# Shaping a minibinder for a thioesterase domain

The target is a thioesterase domain-containing protein from Alcaligenaceae. Its binding site centres on a stretch of loop and a short helix, with aromatic, aliphatic and polar groups on offer.

Target sequence: MVALPTRFNERQSLMNSSHLVPDGFAPIFMVEPFTTMIGPIYSKPDGANLFRLGFRVSQEHLNIERVVHGGMLSTVADQAIGVNVAHANNQTNDVLTMHLSVDFISPAVLGDWVEASVSLSKVSGRVRFGNCELRVGDRLVLKASAIFAARVHKDR

The starting binder has 64 residues and three helices: SEEEEVKEFVKENREDIKKVLKSKEVKPNVSRRYSEEESMELMARLIVRYPPQGEQFEKLLKEL

The predicted pose of the binder on its target:
Amino acid sequence: MVALPTRFNERQSLMNSSHLVPDGFAPIFMVEPFTTMIGPIYSKPDGANLFRLGFRVSQEHLNIERVVHGGMLSTVADQAIGVNVAHANNQTNDVLTMHLSVDFISPAVLGDWVEASVSLSKVSGRVRFGNCELRVGDRLVLKASAIFAARVHKDR
Amino acid sequence: SEEEEVKEFVKENREDIKKVLKSKEVKPNVSRRYSEEESMELMARLIVRYPPQGEQFEKLLKEL
Repeated sequence: MVALPTRFNERQSLMNSSHLVPDGFAPIFMVEPFTTMIGPIYSKPDGANLFRLGFRVSQEHLNIERVVHGGMLSTVADQAIGVNVAHANNQTNDVLTMHLSVDFISPAVLGDWVEASVSLSKVSGRVRFGNCELRVGDRLVLKASAIFAARVHKDR
Repeated sequence: SEEEEVKEFVKENREDIKKVLKSKEVKPNVSRRYSEEESMELMARLIVRYPPQGEQFEKLLKEL
């Protein structure tokens, strides 16, 4: 096992603060190209087989009005519901978004910690349904509902 | 460059990366549409770009 680079440790120390990432959240490995672009996403268990996601708003997330881009919020909503659909029943599934409906309620800004909480309506069969809300503290930022096409594969 | 760091990380940590990709914490987030090599490079890129990902990688290895 190779030790992490010294630069990693220095960067972590310089950015670390008591409110940077709330207790219980850890980086989630979303092993896909898009996630490597938008920054670290964090997760925390949120009941049996559910995961709450979160991210810290950085400069890269802002639109021309200096609030979090609606596309970024929509991406987090899609990922939050999708991760939970994919993990449902302790199964590995390929899932694709068929529908995402988003209501933008209030903005998020630089430095905000945005959390996505998920509820699942139907997690069996080829068509799966879920909802989420994105919040900064108690303030509702976004509501979403989504439909996923699930592909159940036999492992080979 | 970032690409050089990614390649070096995969080269030096190949077996550890494979272990983490197969772990219960990570396997559900790994797509069958990407080859094992592609998945290793994607994980390495997350670790290289984002320091907290490196810390979590080490934590998972200790638990495996």

All structures and binding outcomes here are computed predictions, not experimental findings. Each design is made from, and compared with, the best so far, called the reference. Residues belong to the binder unless labelled as the target's.

## Helices 2 and 3

Which binds more tightly, the E5D and P51R design or the reference? Prediction: the reference, by far. E5 in helix 1 has no steady target contact, and P51 in helix 3 only grazes target Q12. The variant cannot be placed reliably, which such sparse contacts do not explain.

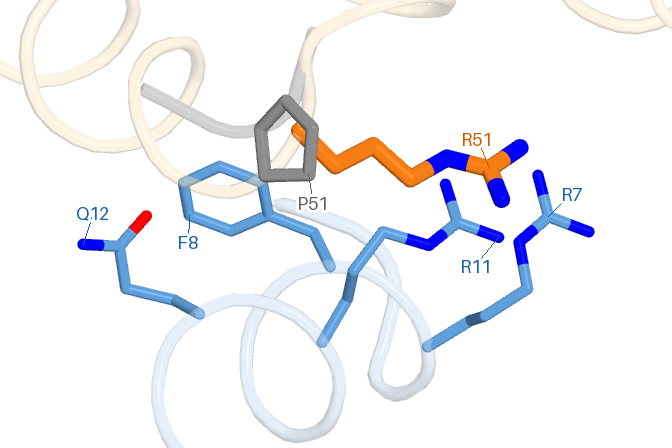
P51R, overlaid on the reference pose near target R11 and Q12, with the old side chain gray, the new one orange and target residues blue. Each close-up shows one of several predicted models, with close polar atoms joined by dashes; the text counts only contacts that most of the models share.

How do L46M and R49A affect binding? Prediction: they impair it severely. In helix 2, L46 rests against target F29 and T36, while R49 hydrogen-bonds to that threonine's side chain and backbone. No convincing complex forms. Alanine cannot make those side-chain bonds, though methionine may share the blame.

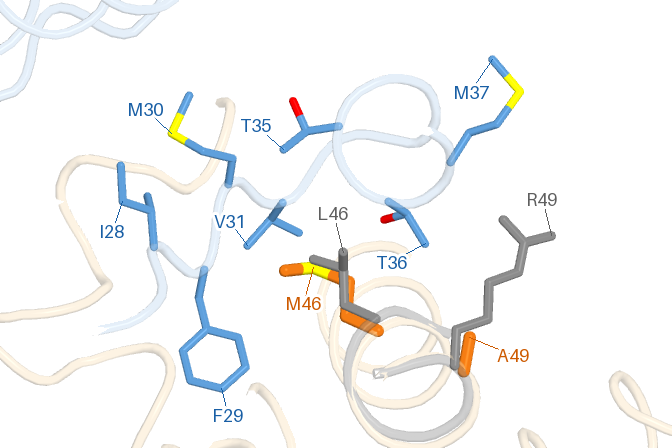
L46M and R49A near target F29 and T36.

Does binding drop with P51K and P52W? Prediction: yes, it drops. P52 in helix 3 sits against target Y42, and the variant's position is uncertain. Replacing both prolines may loosen the start of the helix.

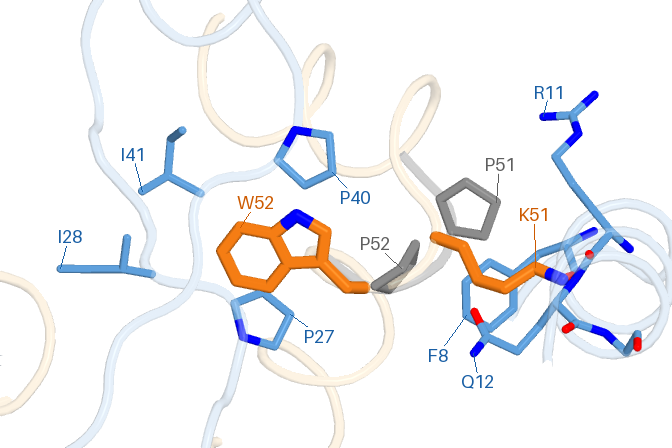
P51K and P52W, overlaid on the reference pose near target Q12 and P40.

## The binder's loops

Which holds the target better, V30G or the reference? Prediction: the reference, by a wide margin. V30, in the first loop, leans on target V31, and the variant finds no dependable pose. Glycine probably costs both hydrophobic contact and loop rigidity.

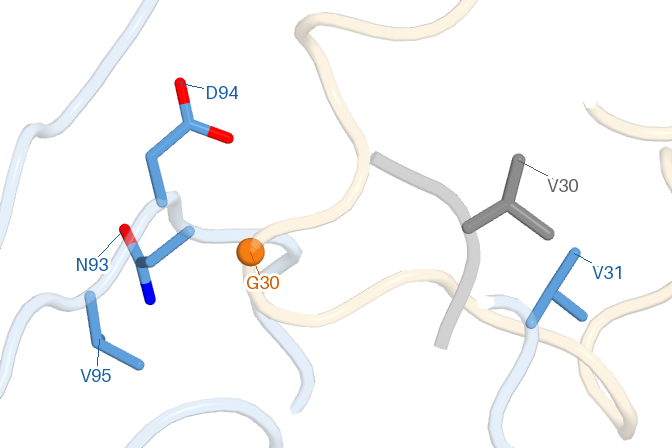
V30G, overlaid on the reference pose beside target V31.

What do P28L and R33K do to binding? Prediction: they weaken it greatly. In the same loop, P28 touches target H87, and R33 forms a salt bridge with target D94 near the like-charged target R151. The variant's placement is unresolved. Lysine keeps the charge, so loop shape or salt-bridge geometry may matter.

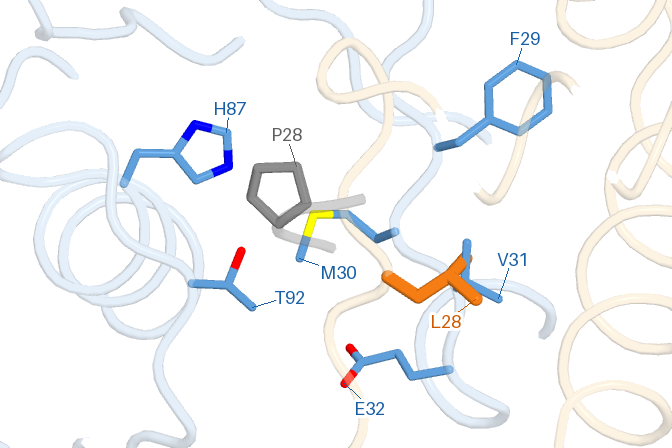
P28L, overlaid on the reference pose near target H87 and T92.

Do Y50K and Q56G reduce binding? Prediction: yes, sharply. Y50, in the second loop, lies against target T36, G39 and P40 and hydrogen-bonds to the backbone at target T36 and G39. Q56 in helix 3 contacts target P27 and F29. Either loss could explain why no clear pose emerges.

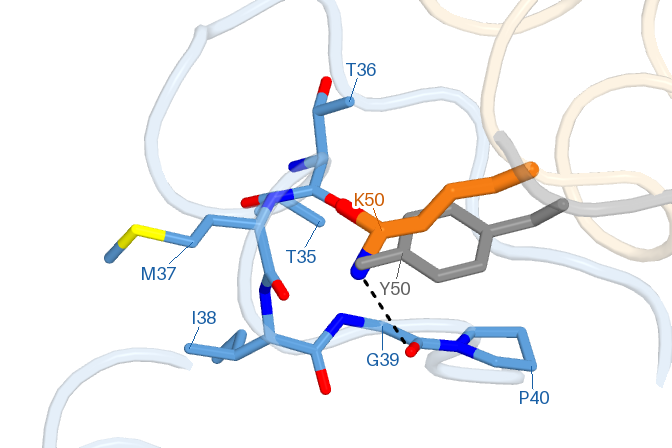
Y50K near target T36, G39 and P40.

Is the Y34H and E55F design or the reference the tighter binder? Prediction: the reference, by a long way. Y34 in the first loop covers target P33, while E55 in helix 3 just brushes target Q12. The variant docks unconvincingly. Histidine may cover proline less well, but its effect is not isolated.

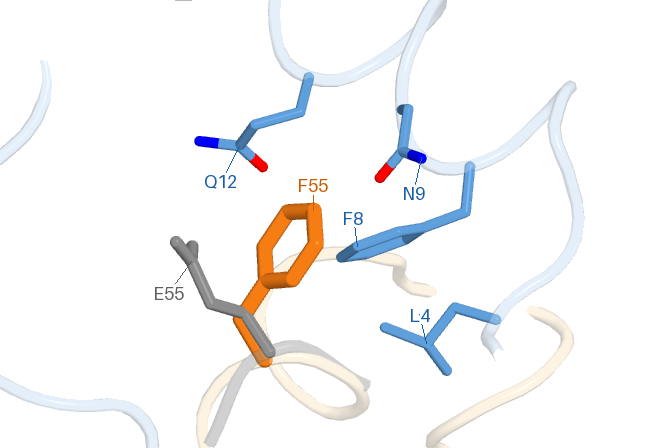
E55F, overlaid on the reference pose near target F8 and Q12.

How does binding fare with V26T and Y50R? Prediction: it is badly impaired. Threonine adds a hydroxyl where the first loop meets target F29, and arginine replaces the ring lying on target G39 and P40. No reliable arrangement results. Both designs with a positive residue at 50 suffer, hinting that tyrosine matters, although each carries another substitution.

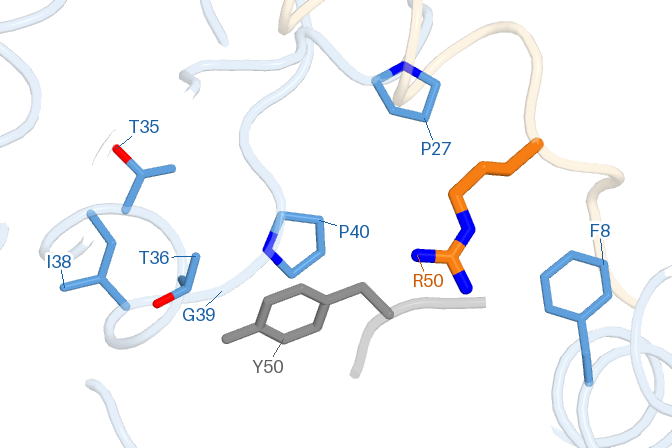
Y50R, overlaid on the reference pose near target T36, G39 and P40.

## Helices 3 and 1

Does P51F lower binding? Prediction: yes, it does. Where proline only skims target Q12, phenylalanine reaches target P27, P40 and Y42, but the binder shifts. Y50 gains a hydrogen bond to the backbone of target M37 yet loses its packing on target T36. R49 loses its bond to that threonine's side chain, and P52 leaves target Y42. Every P51 replacement so far fares worse, suggesting that proline positions its neighbours.

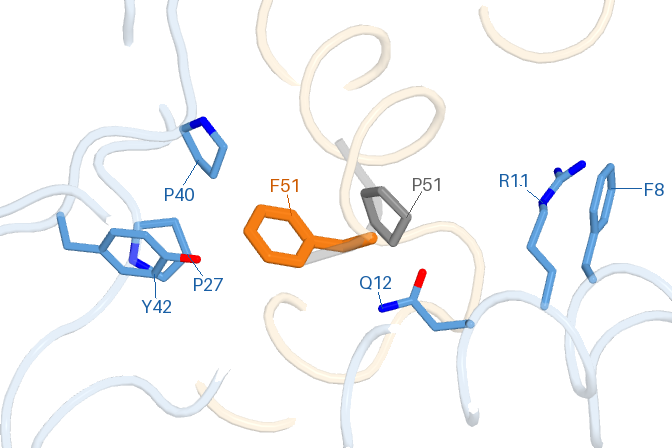
P51F near target P27, P40 and Y42.

Which binds more strongly, L21V or the reference? Prediction: the reference, by a large margin. L21 in helix 1 meets target V31, and the variant has no trustworthy pose. Valine may be too short, or may suit the helix less well.

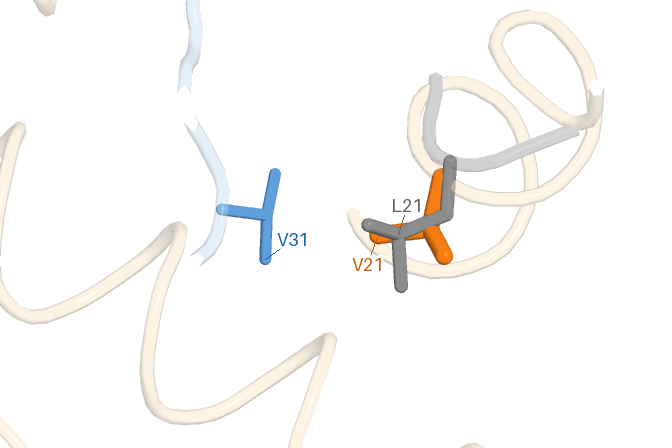
L21V, overlaid on the reference pose beside target V31.

What is the effect of G54Y on binding? Prediction: it is impaired. G54 in helix 3 hardly reaches target F8, and tyrosine only brushes target N9, while P52 loses contact with target Y42. The ring seems to disturb nearby packing for little return.

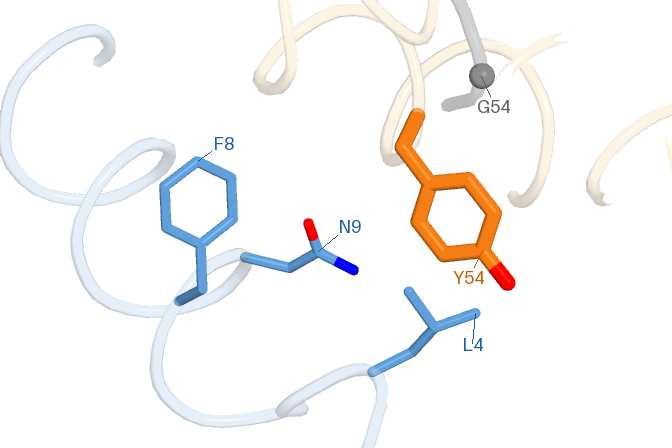
G54Y near target F8 and N9.

## Around target F29

Does binding fall with L46R and F57M? Prediction: yes, steeply. L46 lies against target F29 and T36, and F57 in helix 3 grazes target F29. The complex becomes uncertain. A long, charged arginine may fit poorly here, or losing F57 may unsettle the binder's fold.

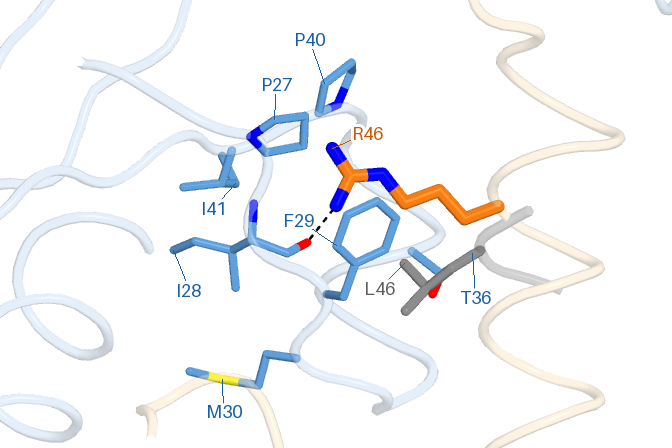
L46R near target F29, M30 and T36.

Which is the tighter binder, M43L or the reference? Prediction: the M43L design. This helix 2 position touches target F29 before and after, so the contacts alone do not explain the gain. Branched, less flexible leucine may fit the ring more snugly. M43L becomes the reference.

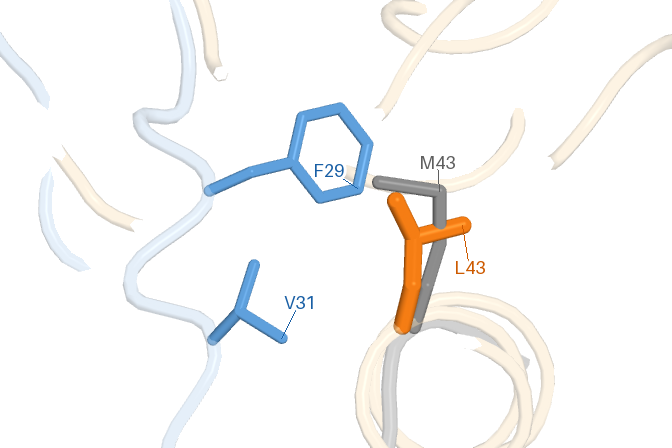
M43L near target F29 and V31.

How does Q56Y change binding? Prediction: it weakens it greatly. Q56 fits against target P27 and F29, and with tyrosine the binder has no well-defined position. Glycine here also fared badly, albeit alongside Y50K, so the spot may need a side chain of moderate size.

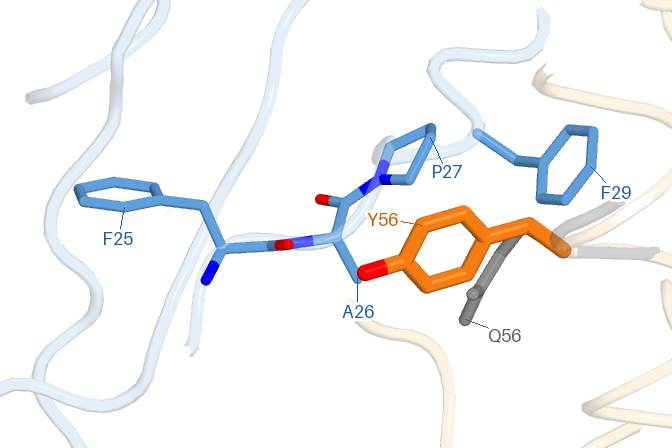
Q56Y, overlaid on the reference pose near target P27 and F29.

Do L46Q and G54K make binding drop? Prediction: no, it climbs. Q46 keeps leucine's packing on target F29 and T36 and adds hydrogen bonds to target T36 and the backbone of target M30. P52 gains contact with target P40, while R49 gives up its bond to the target T36 side chain. Position 54 has no steady contact before or after.

Glutamine's amide plausibly suits this partly polar spot in a way that methionine and arginine may not, but no design separates it from G54K. Both substitutions join M43L in the reference.

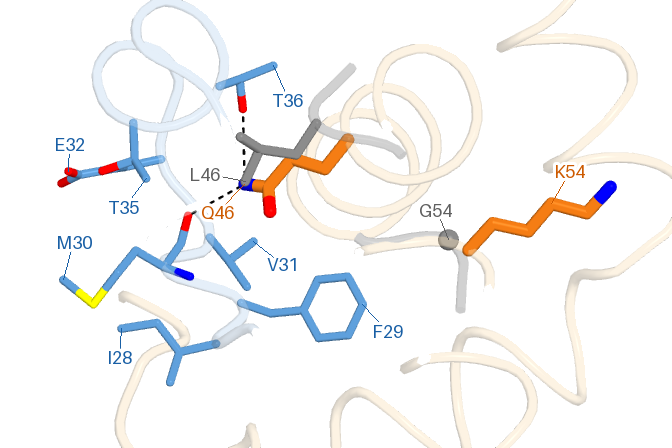
L46Q and G54K, with target F29, M30 and T36 shown.

## Helix 1 and the first loop

Which binds better, K11R or the reference? Prediction: neither; they look about equivalent. This helix 1 position keeps its charge and makes no lasting target contact with either side chain. The reference keeps K11.

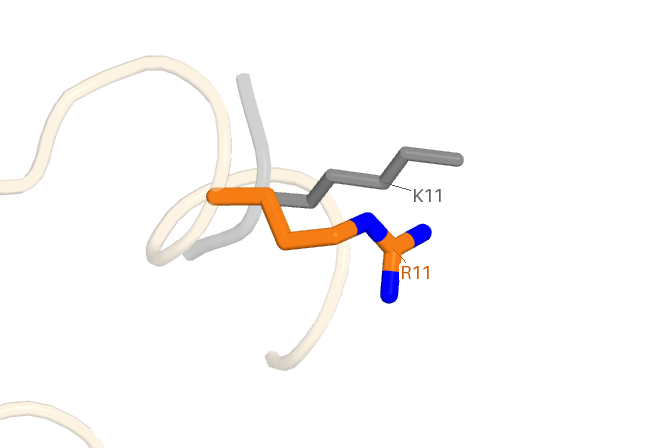
K11R, with no target residue close enough to be drawn.

What does N29K do to binding? Prediction: it impairs it severely. N29 hydrogen-bonds to target H87 and the backbone of target F29, touches target M30 and pairs backbone to backbone with target V31. Lysine instead rests on target T92, and the binder shifts. K27 reaches target F51, but L21 leaves target V31, P28 leaves target H87, and Q46 loses its bond to target T36. The compact asparagine appears to hold the loop in register.

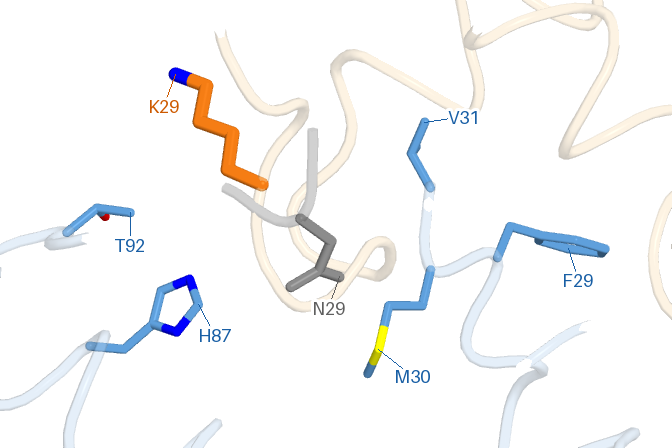
N29K near target F29, V31, H87 and T92.

## What this target wants

The best design carries M43L, L46Q and G54K. It is predicted to bind far better than the start, with a confidently modelled interface.

Final sequence: SEEEEVKEFVKENREDIKKVLKSKEVKPNVSRRYSEEESMELLARQIVRYPPQKEQFEKLLKEL

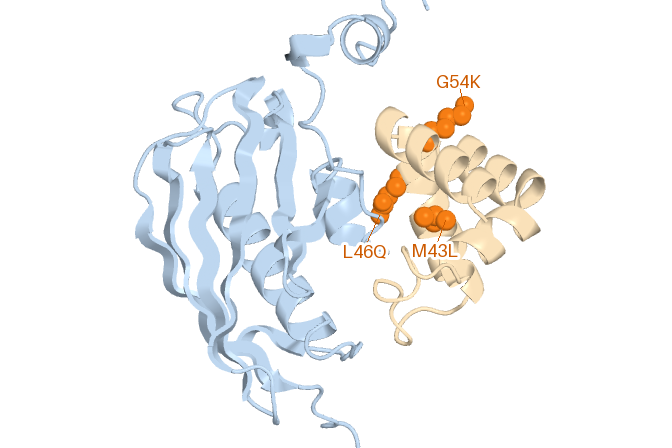
The final complex, with the target pale blue, the binder pale orange and side chains that differ from the start as orange spheres.

The predictions favor a close, largely hydrophobic fit around target F29, built from V26, L43, I47 and L60 and bordered by Q53 and Q56. Leucine is preferred to methionine at 43. Target V31 appears to need the full reach of L21 and V30, while Y34 and L42 cover target P33.

They also favor well-placed polar groups: asparagine at 29 along the target backbone, and Q46, R49 and Y50 around target T36, though the evidence for those three comes from paired substitutions. P51 and P52 are best kept, probably to position helix 3 by target P40 and Y42.

The models argue against shrinking 21 or 30, putting lysine at 29, or adding aromatic bulk at 51, 54 or 56. As P51F shows, new contacts can come at the cost of the existing fit.